# Designing a nanobody against an SCP2 domain protein

The target is an SCP2 sterol-binding domain-containing protein from Pseudomonadota, and the binder is a nanobody.

Target sequence: MSPRELLHQLPSVFNKVAAGPLRCTIQFIASESAYVTVADGTCTVCDGTAPDADLVVTLSDKYLVELLKGKLNPAIGLMLRKLKAEGNLDLGMSLTSLFDFSKL

Starting binder: QVQLQESGGGSVQAGGSLRLSCVASGSNFRLYFMDWYRQAPGKQRELVAGIFPDGLIIYGDFVKGRFTISRDNAKNTVYLQMDSLKPEDTAVYYCAALTLDRSGRTTDYWGHGTQVTVSS

Predicted complex (target, then binder):
């Protein structure tokens, strides 16, 4: 399954209780780009580039698949330079609470 | 611009201890993601330990409780206490910083490295 196809499955593993009132947009940049919007207890995914992302994550397709399958912790990925991040890094550290990557 | 200077390397017998220090330039040290890497001849550079601004700590798998990372924000310094040293710990140890600018962009800085040699 491609990283883009995995990204589109994020709503199915979204933890709305953990998200609470959170409103954010997370841009993923790999060979194909997509962004995830969390708002009002819901999660949606769109292909392409978001107009105003709160966090931009750039990584290879390999590491994006690892991230989405729970094989790469976001904080560890940043420290190991397997991903680059720009924006609200606290949001990046929260990814594993917002999504249950063990179910992808 | 961040400059990193390691010190504390040297030669020690197996079972011994060393403490590495890394002094960082810059007024925002408390916000830096600081870590130690090592590289032995003919091997790829590998993470030894990292410490986040909020105090979260990660260690490389080979550390197995033998090393301890810490930071002193008043001195702009990160430390690596290395205990129970083994010959396979022989490497150049590098200090690294990951900084965050006002736009949220991360920038990577590396020190020149300090040699650690552990004799059997």
């Amino acid at each position: 399954m491609s990283p883009r196809e995995l990204l589109h499955q994020l709503p199915s593993v979204f933890n709305k209780v953990a998200a609470g009132p959170l409103r954010c947009t997370i841009q993923f940049i790999a060979s194909e780009s997509a962004y995830v919007t969390v708002a009002d207890g819901t999660c949606t995914v769109c292909d392409g580039t978001a107009p105003d992302a709160d966090l931009v994550v750039t990584l290879s397709d390999k590491y994006l698949v690892e991230l989405l399958k729970g094989k790469l912790n976001p904080a560890i990925g940043l420290m190991l330079r397997k991903l680059k991040a720009e924006g609200n890094l606290d949001l990046g550290m929260s990814l594993t609470s917002l999504f249950d990557f063990s179910k992808l | 611009q961040v400059q990193l200077q390691e010190s504390g390397g040297g030669s020690v017998q197996a079972g011994g201890s060393l403490r590495l220090s890394c002094v960082a330039s810059g007024s925002n040290f408390r916000l830096y993601f600081m870590d130690w890497y090592r590289q032995a001849p003919g091997k790829q550079r590998e993470l030894v330990a990292g410490i986040f601004p909020d105090g979260l700590i990660i260690y490389g798998d080979f550390v197995k409780g033998r090393f301890t990372i810490s930071r002193d924000n008043a001195k702009n310094t990160v430390y690596l206490q290395m205990d129970s040293l083994k010959p396979e710990d022989t490497a150049v140890y590098y200090c690294a910083a990951l900084t965050l600018d006002r736009s949220g962009r991360t920038t990577d800085y590396w020190g020149h490295g300090t040699q650690v040699t552990v004799s059997s």

The target's site combines a largely hydrophobic helical surface (A75, I76, L78, M79, L80, L89, M93), a strand (K84, A85, E86) and the loop residues N73, R81 and G87. Numbering runs sequentially along each chain, without an antibody numbering scheme.

All structures and binding effects here are computed, and none is measured in a laboratory. Each step changes the binder and compares it with the reference, the best design so far.

## 1. I58R

Does I58R disrupt the binder's association with the target?

Prediction: Yes, association is disrupted. In CDR2, I58 rests against the target's I76 and M79. Arginine brings a charge to this greasy patch, a likely mismatch, though the variant's pose is too uncertain to confirm it. I58 stays.

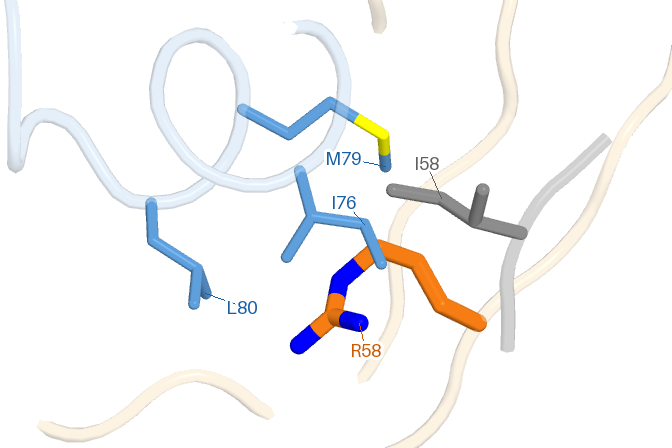
I58R beside the target's I76, M79 and L80, with the old side chain gray, the new one orange and target residues blue. Only one of the repeated predictions is pictured each time, with dashes for its possible hydrogen bonds; the text follows the consensus of the predictions, so the two can differ.

## 2. R105P and D108E

Do R105P and D108E together bring about stronger binding than that of the reference?

Prediction: No, binding weakens. In CDR3, R105 forms a salt bridge with the target's E86, and D108 forms one with its R81. Proline removes a charge and constrains the backbone, while glutamate keeps its charge but reaches farther. No reliable pose emerges, and neither change can be blamed alone. Both are dropped.

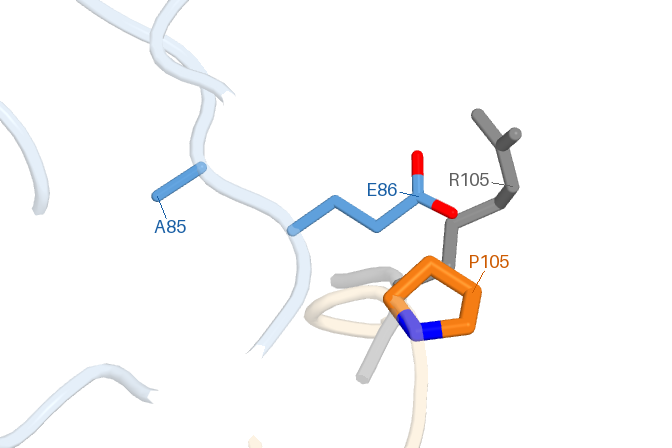
R105P with the target's A85 and E86.

## 3. D108T

Does D108T make this nanobody a weaker binder of the target?

Prediction: Yes, weaker. Threonine is neutral and cannot replace aspartate's salt bridge to the target's R81. That loss is a plausible cause, although the variant cannot be placed with confidence. D108 stays.

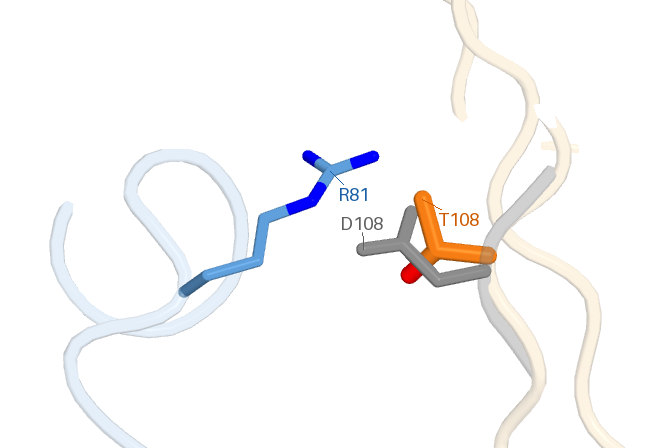
D108T, laid onto the earlier design's pose, with the target's R81.

## 4. T106V

What is the verdict on T106V: tighter, looser, or the same binding?

Prediction: About the same. In CDR3, T106 hydrogen-bonds to the backbone of the target's A85. Valine, lacking the hydroxyl, leans on the target's L89 instead. The binder's I58 and L98 gain contacts with L80 and M79, while its F33 and D108 lose packing against L78 and R81. The trades appear to cancel, and the reference stands.

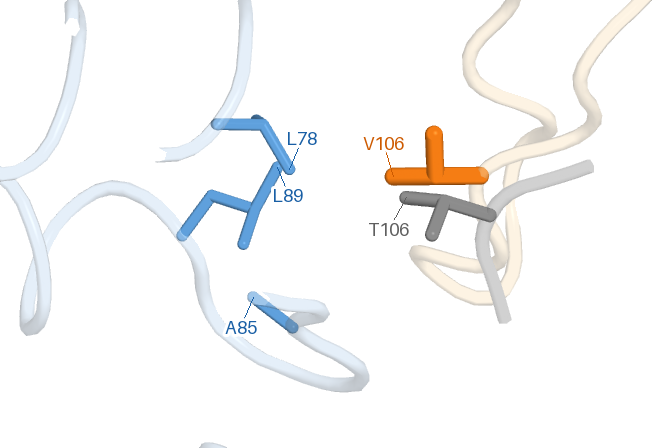
T106V with the target's L78, A85 and L89.

## 5. R105L

Is there any binding penalty from R105L?

Prediction: Essentially none, and no bonus either. Leucine still lies against the target's E86 but gives up arginine's salt bridge, which suggests that this charge pair contributes little. The change is not kept.

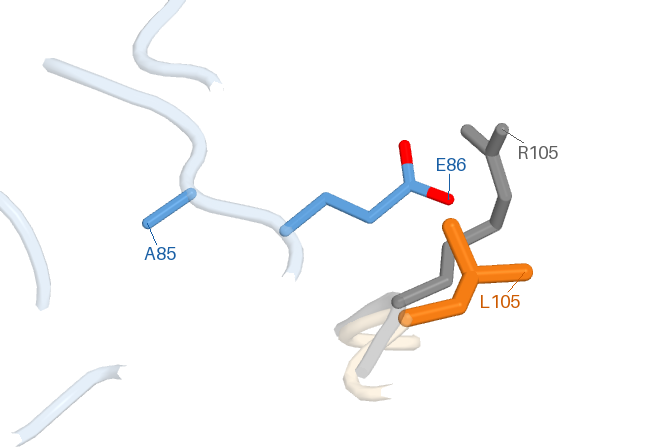
R105L with the target's A85 and E86.

## 6. D54N and L98I

With D54N and L98I, does the binder become less sticky toward the target?

Prediction: No, it becomes stickier. Position 54 in CDR2 makes no lasting target contact as either residue. In CDR3, L98 touches the target's L78, whereas I98 reaches L78, M79 and R81. The binder's T106 also gains packing against L78 and A85, plus a backbone-to-backbone hydrogen bond with A85.

Isoleucine's branching may seat the loop better, but the changes are not tested separately. Both enter the new reference.

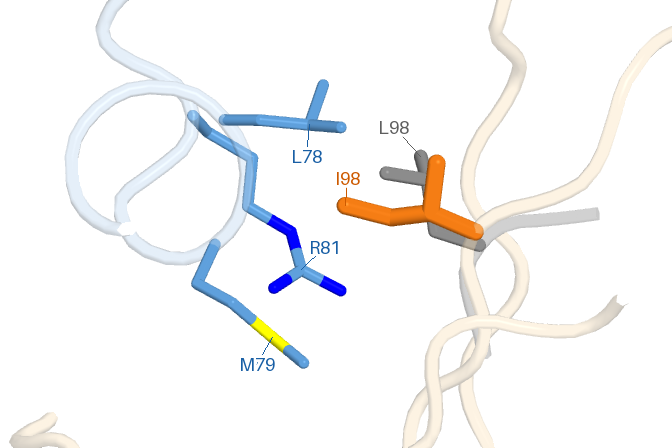
L98I with the target's L78, M79 and R81.

## 7. D108W

Does D108W disrupt association with the target?

Prediction: Yes, severely. A bulky, neutral ring replaces the small acid paired with the target's R81, and no trustworthy pose results. As with threonine, the lost charge probably matters, and crowding may add to the cost. D108 stays.

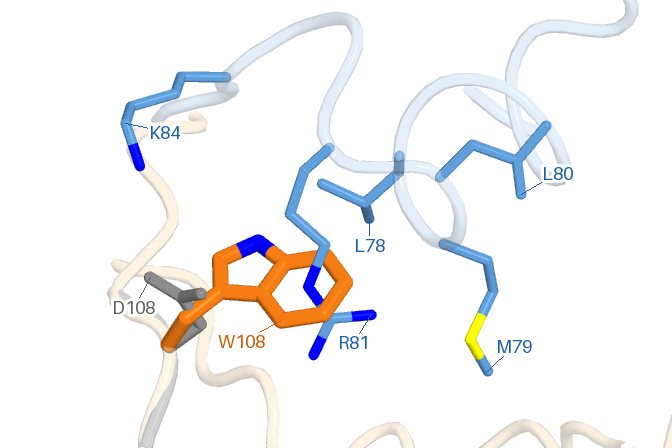
D108W, laid onto the earlier design's pose, with the target's L78, M79, L80, R81 and K84.

## 8. F52Y

Does F52Y bring about stronger binding than that of the reference?

Prediction: No, binding weakens greatly. In CDR2, F52 sits against the target's A75 and M79. Tyrosine's hydroxyl adds length and polarity where there may be neither room nor a hydrogen-bond partner, though the new pose is unresolved. The change is dropped.

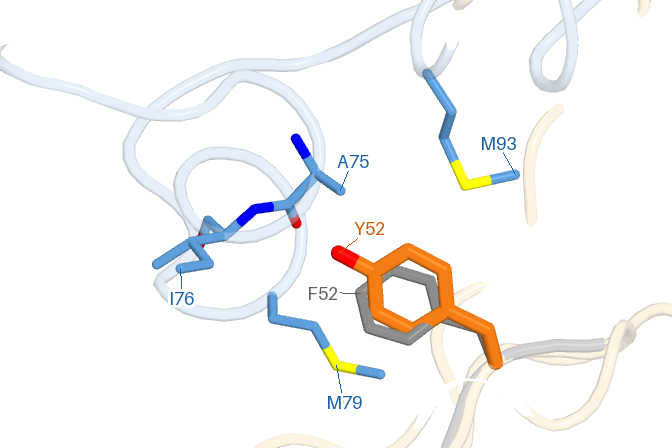
F52Y, laid onto the earlier design's pose, with the target's A75, I76, M79 and M93.

## 9. I98R

Does I98R make this nanobody a weaker binder?

Prediction: Yes, much weaker. I98 nestles against the target's L78, M79 and R81. Arginine would put a positive charge beside two hydrophobic side chains and another arginine, which may explain why no dependable pose appears. I98 stays.

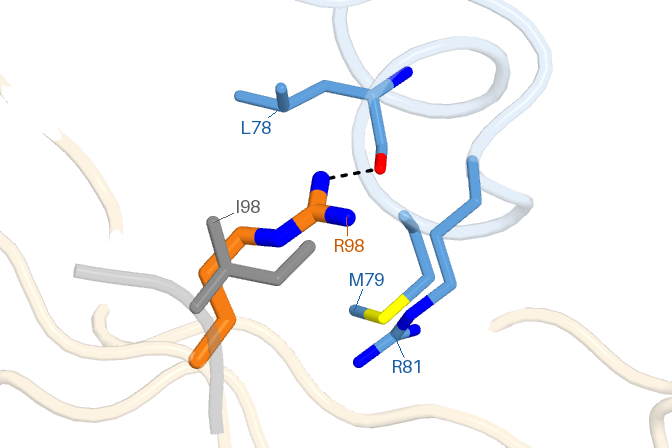
I98R with the target's L78, M79 and R81.

## 10. A96N

Is binding tighter, looser, or the same with A96N?

Prediction: Much looser. A96, at the base of CDR3, only grazes the target's R81. The larger asparagine may crowd the space where that arginine meets the binder's D35 and D108, but the variant's placement is uncertain. A96 stays.

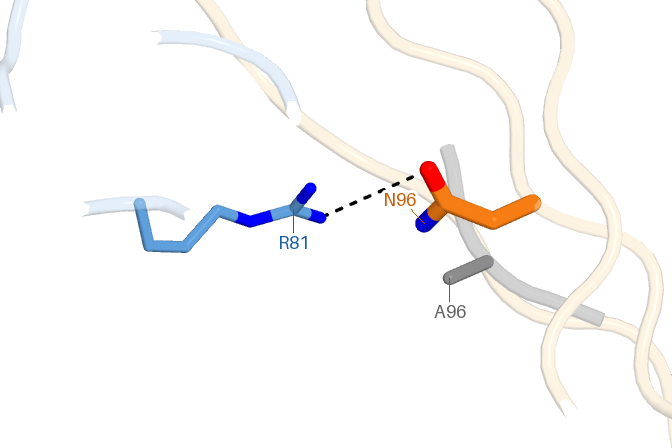
A96N with the target's R81.

## 11. F52V

Does F52V carry any binding penalty?

Prediction: None; it's a bonus. Valine keeps phenylalanine's contacts with the target's A75 and M79, and three neighboring binder residues gain contacts: F33 with A75, P53 with M93, and L56 with I76. A compact hydrophobic side chain seems to let the surrounding loops settle closer, consistent with the cost of the larger tyrosine. V52 joins the reference.

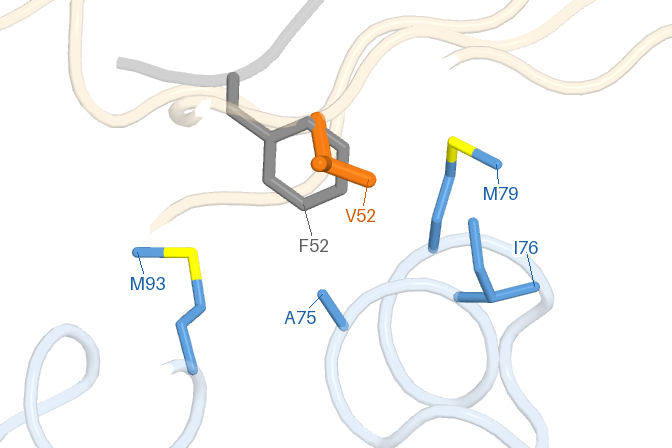
F52V with the target's A75, I76, M79 and M93.

## 12. A96E

With A96E, does the binder become less sticky toward the target?

Prediction: Yes, far less sticky. Glutamate turns alanine's glancing contact into a salt bridge with the target's R81. However, the binder's D35 loses its own bridge to R81, and I98 loses contact with L78 and M79. The new pairing appears to displace a better arrangement. Like asparagine, glutamate may be too large here, and A96 stays.

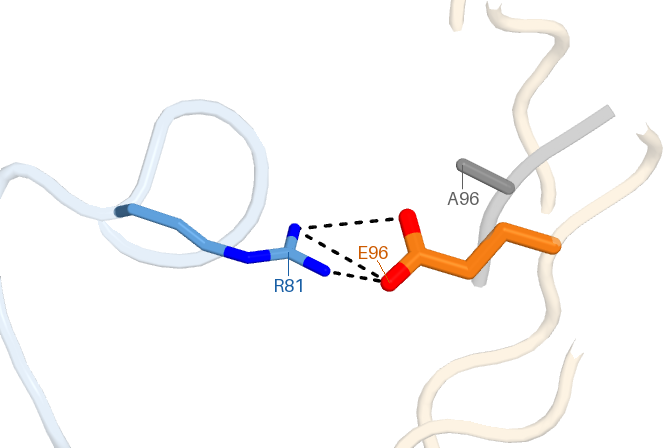
A96E with the target's R81.

## 13. F33L

Does F33L disrupt the binder's association with the target?

Prediction: Yes, association is disrupted. In CDR1, F33 spans the target's A75, L78, M79 and M93. Leucine retains only L78 and M79, and the binder's P53 also loses M93. The broad ring apparently covers this surface better, so F33 stays.

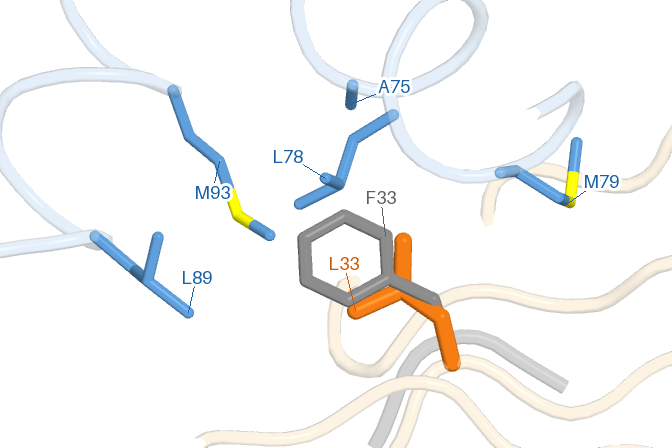
F33L with the target's A75, L78, M79, L89 and M93.

## 14. D35M

Does D35M bring about stronger binding than that of the reference?

Prediction: No, binding weakens sharply. In CDR1, D35 touches the target's M79 and forms a salt bridge with R81. Methionine keeps only the M79 contact. The binder's Y37 gains a hydrogen bond to the M79 backbone, but F33 and V52 lose A75, and L56 loses I76. The bridge may help hold the wider interface in position. D35 stays.

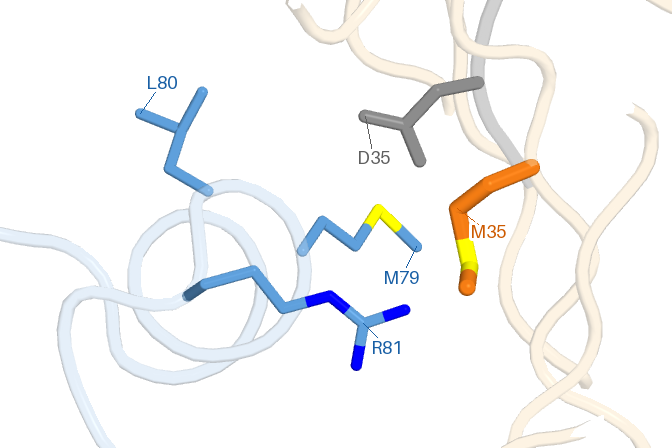
D35M with the target's M79, L80 and R81.

## 15. T106S

Does T106S make this nanobody a weaker binder?

Prediction: No, a stronger one. Serine keeps threonine's packing against the target's A85 and its hydrogen bonds to that residue's backbone. It gives up L78 and L89, and the binder's I98 loses M79. These contacts do not explain the gain, though shedding a methyl group might ease the fit against the strand. S106 enters the reference.

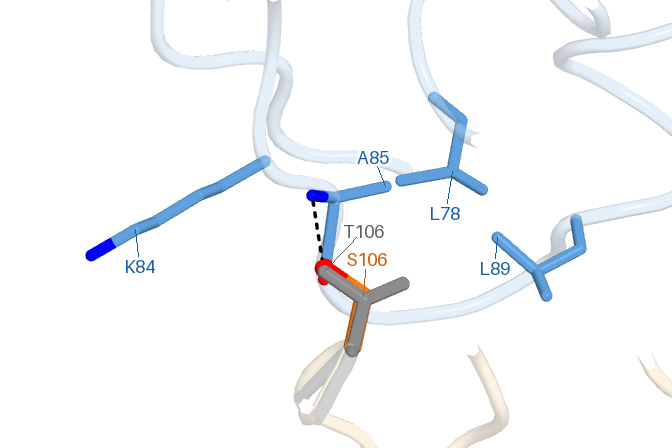
T106S with the target's L78, K84, A85 and L89.

## 16. L56F and D108N

What is the verdict on L56F with D108N: tighter, looser, or the same?

Prediction: Much looser. In CDR2, L56 lies against the target's I76, and phenylalanine adds bulk there. Asparagine resembles D108 in shape but lacks the charge that pairs with the target's R81. Earlier results at position 108 make that loss suspect, but without a reliable pose or separate tests, the cause remains open. Both changes are dropped.

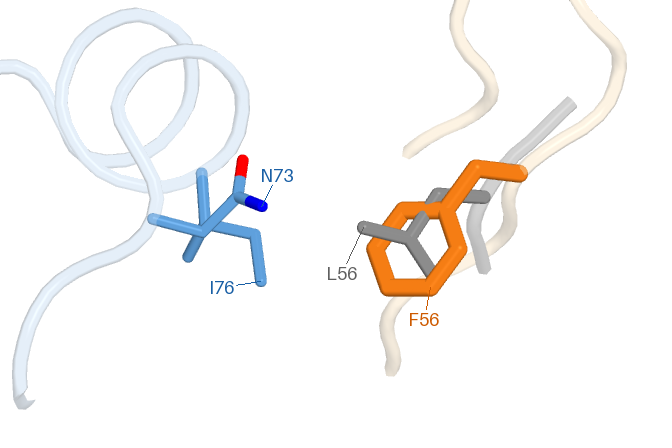
L56F with the target's N73 and I76.

## 17. S106R

Is there any binding penalty from S106R?

Prediction: Yes, a heavy one. Arginine abandons serine's bonds to the target's A85 and hydrogen-bonds to the L78 and M79 backbone, placing its positive charge against R81. The binder's L56, I98 and L100 gain contacts, but D35 loses its salt bridge, I58 loses M79, and I98 loses L78. Bulk and charge repulsion probably unsettle the site. S106 stays.

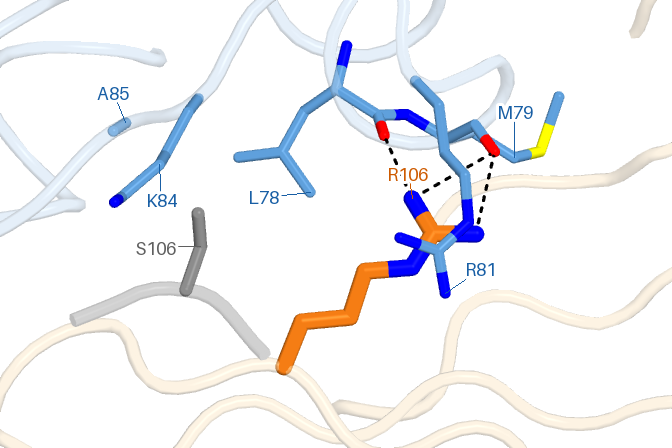
S106R with the target's L78, M79, R81, K84 and A85.

## 18. D35S and L56E

With D35S and L56E, does the binder become less sticky toward the target?

Prediction: Yes, far less sticky. S35 loses the salt bridge to the target's R81 and scarcely reaches M79. E56 exchanges packing against I76 for a hydrogen bond to N73. The binder's I98 shifts from L78 to M79, I58 loses M79, and G104 loses its backbone bond to G87. The missing bridge echoes D35M, but either change could contribute. Neither is kept.

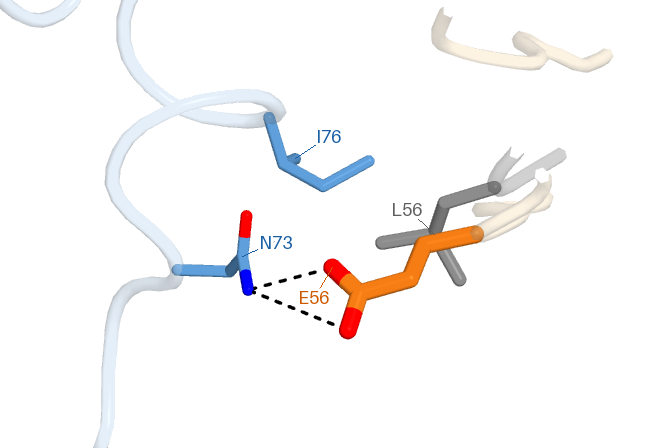
L56E with the target's N73 and I76.

## The resulting design

The best design comes from step 15 and carries F52V, D54N, L98I and T106S. It is predicted to bind far better than the starting nanobody, with moderate confidence in the modelled interface.

Final binder: QVQLQESGGGSVQAGGSLRLSCVASGSNFRLYFMDWYRQAPGKQRELVAGIVPNGLIIYGDFVKGRFTISRDNAKNTVYLQMDSLKPEDTAVYYCAAITLDRSGRSTDYWGHGTQVTVSS

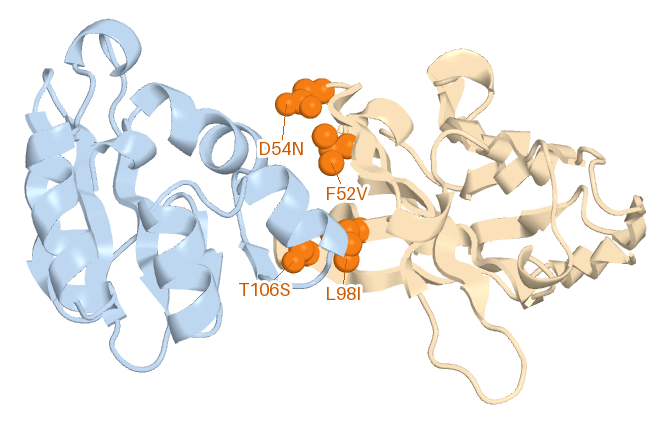
The whole final complex, with the target pale blue, the binder pale orange and side chains that differ from the start as orange spheres.

## What does this target want from a binder?

The predictions favor hydrophobic cover for the target's helical surface: a broad ring at binder position 33, compact valine at 52, and aliphatic side chains at 58 and 98. The binder's L47, L56 and L100 complete that cover in the model.

For the target's R81, they favor aspartates at binder positions 35 and 108, with a small alanine at 96. Along the target's strand, they favor serine at 106, hydrogen-bonded to A85, with G104 bonding to the nearby G87 backbone. Position 105 tolerates leucine in place of arginine.

The predictions argue against arginine at 58, 98 or 106, tyrosine at 52, larger polar residues at 96, and removing either aspartate. A new salt bridge or hydrogen bond is not expected to help if it displaces the existing arrangement around the target's M79 and R81.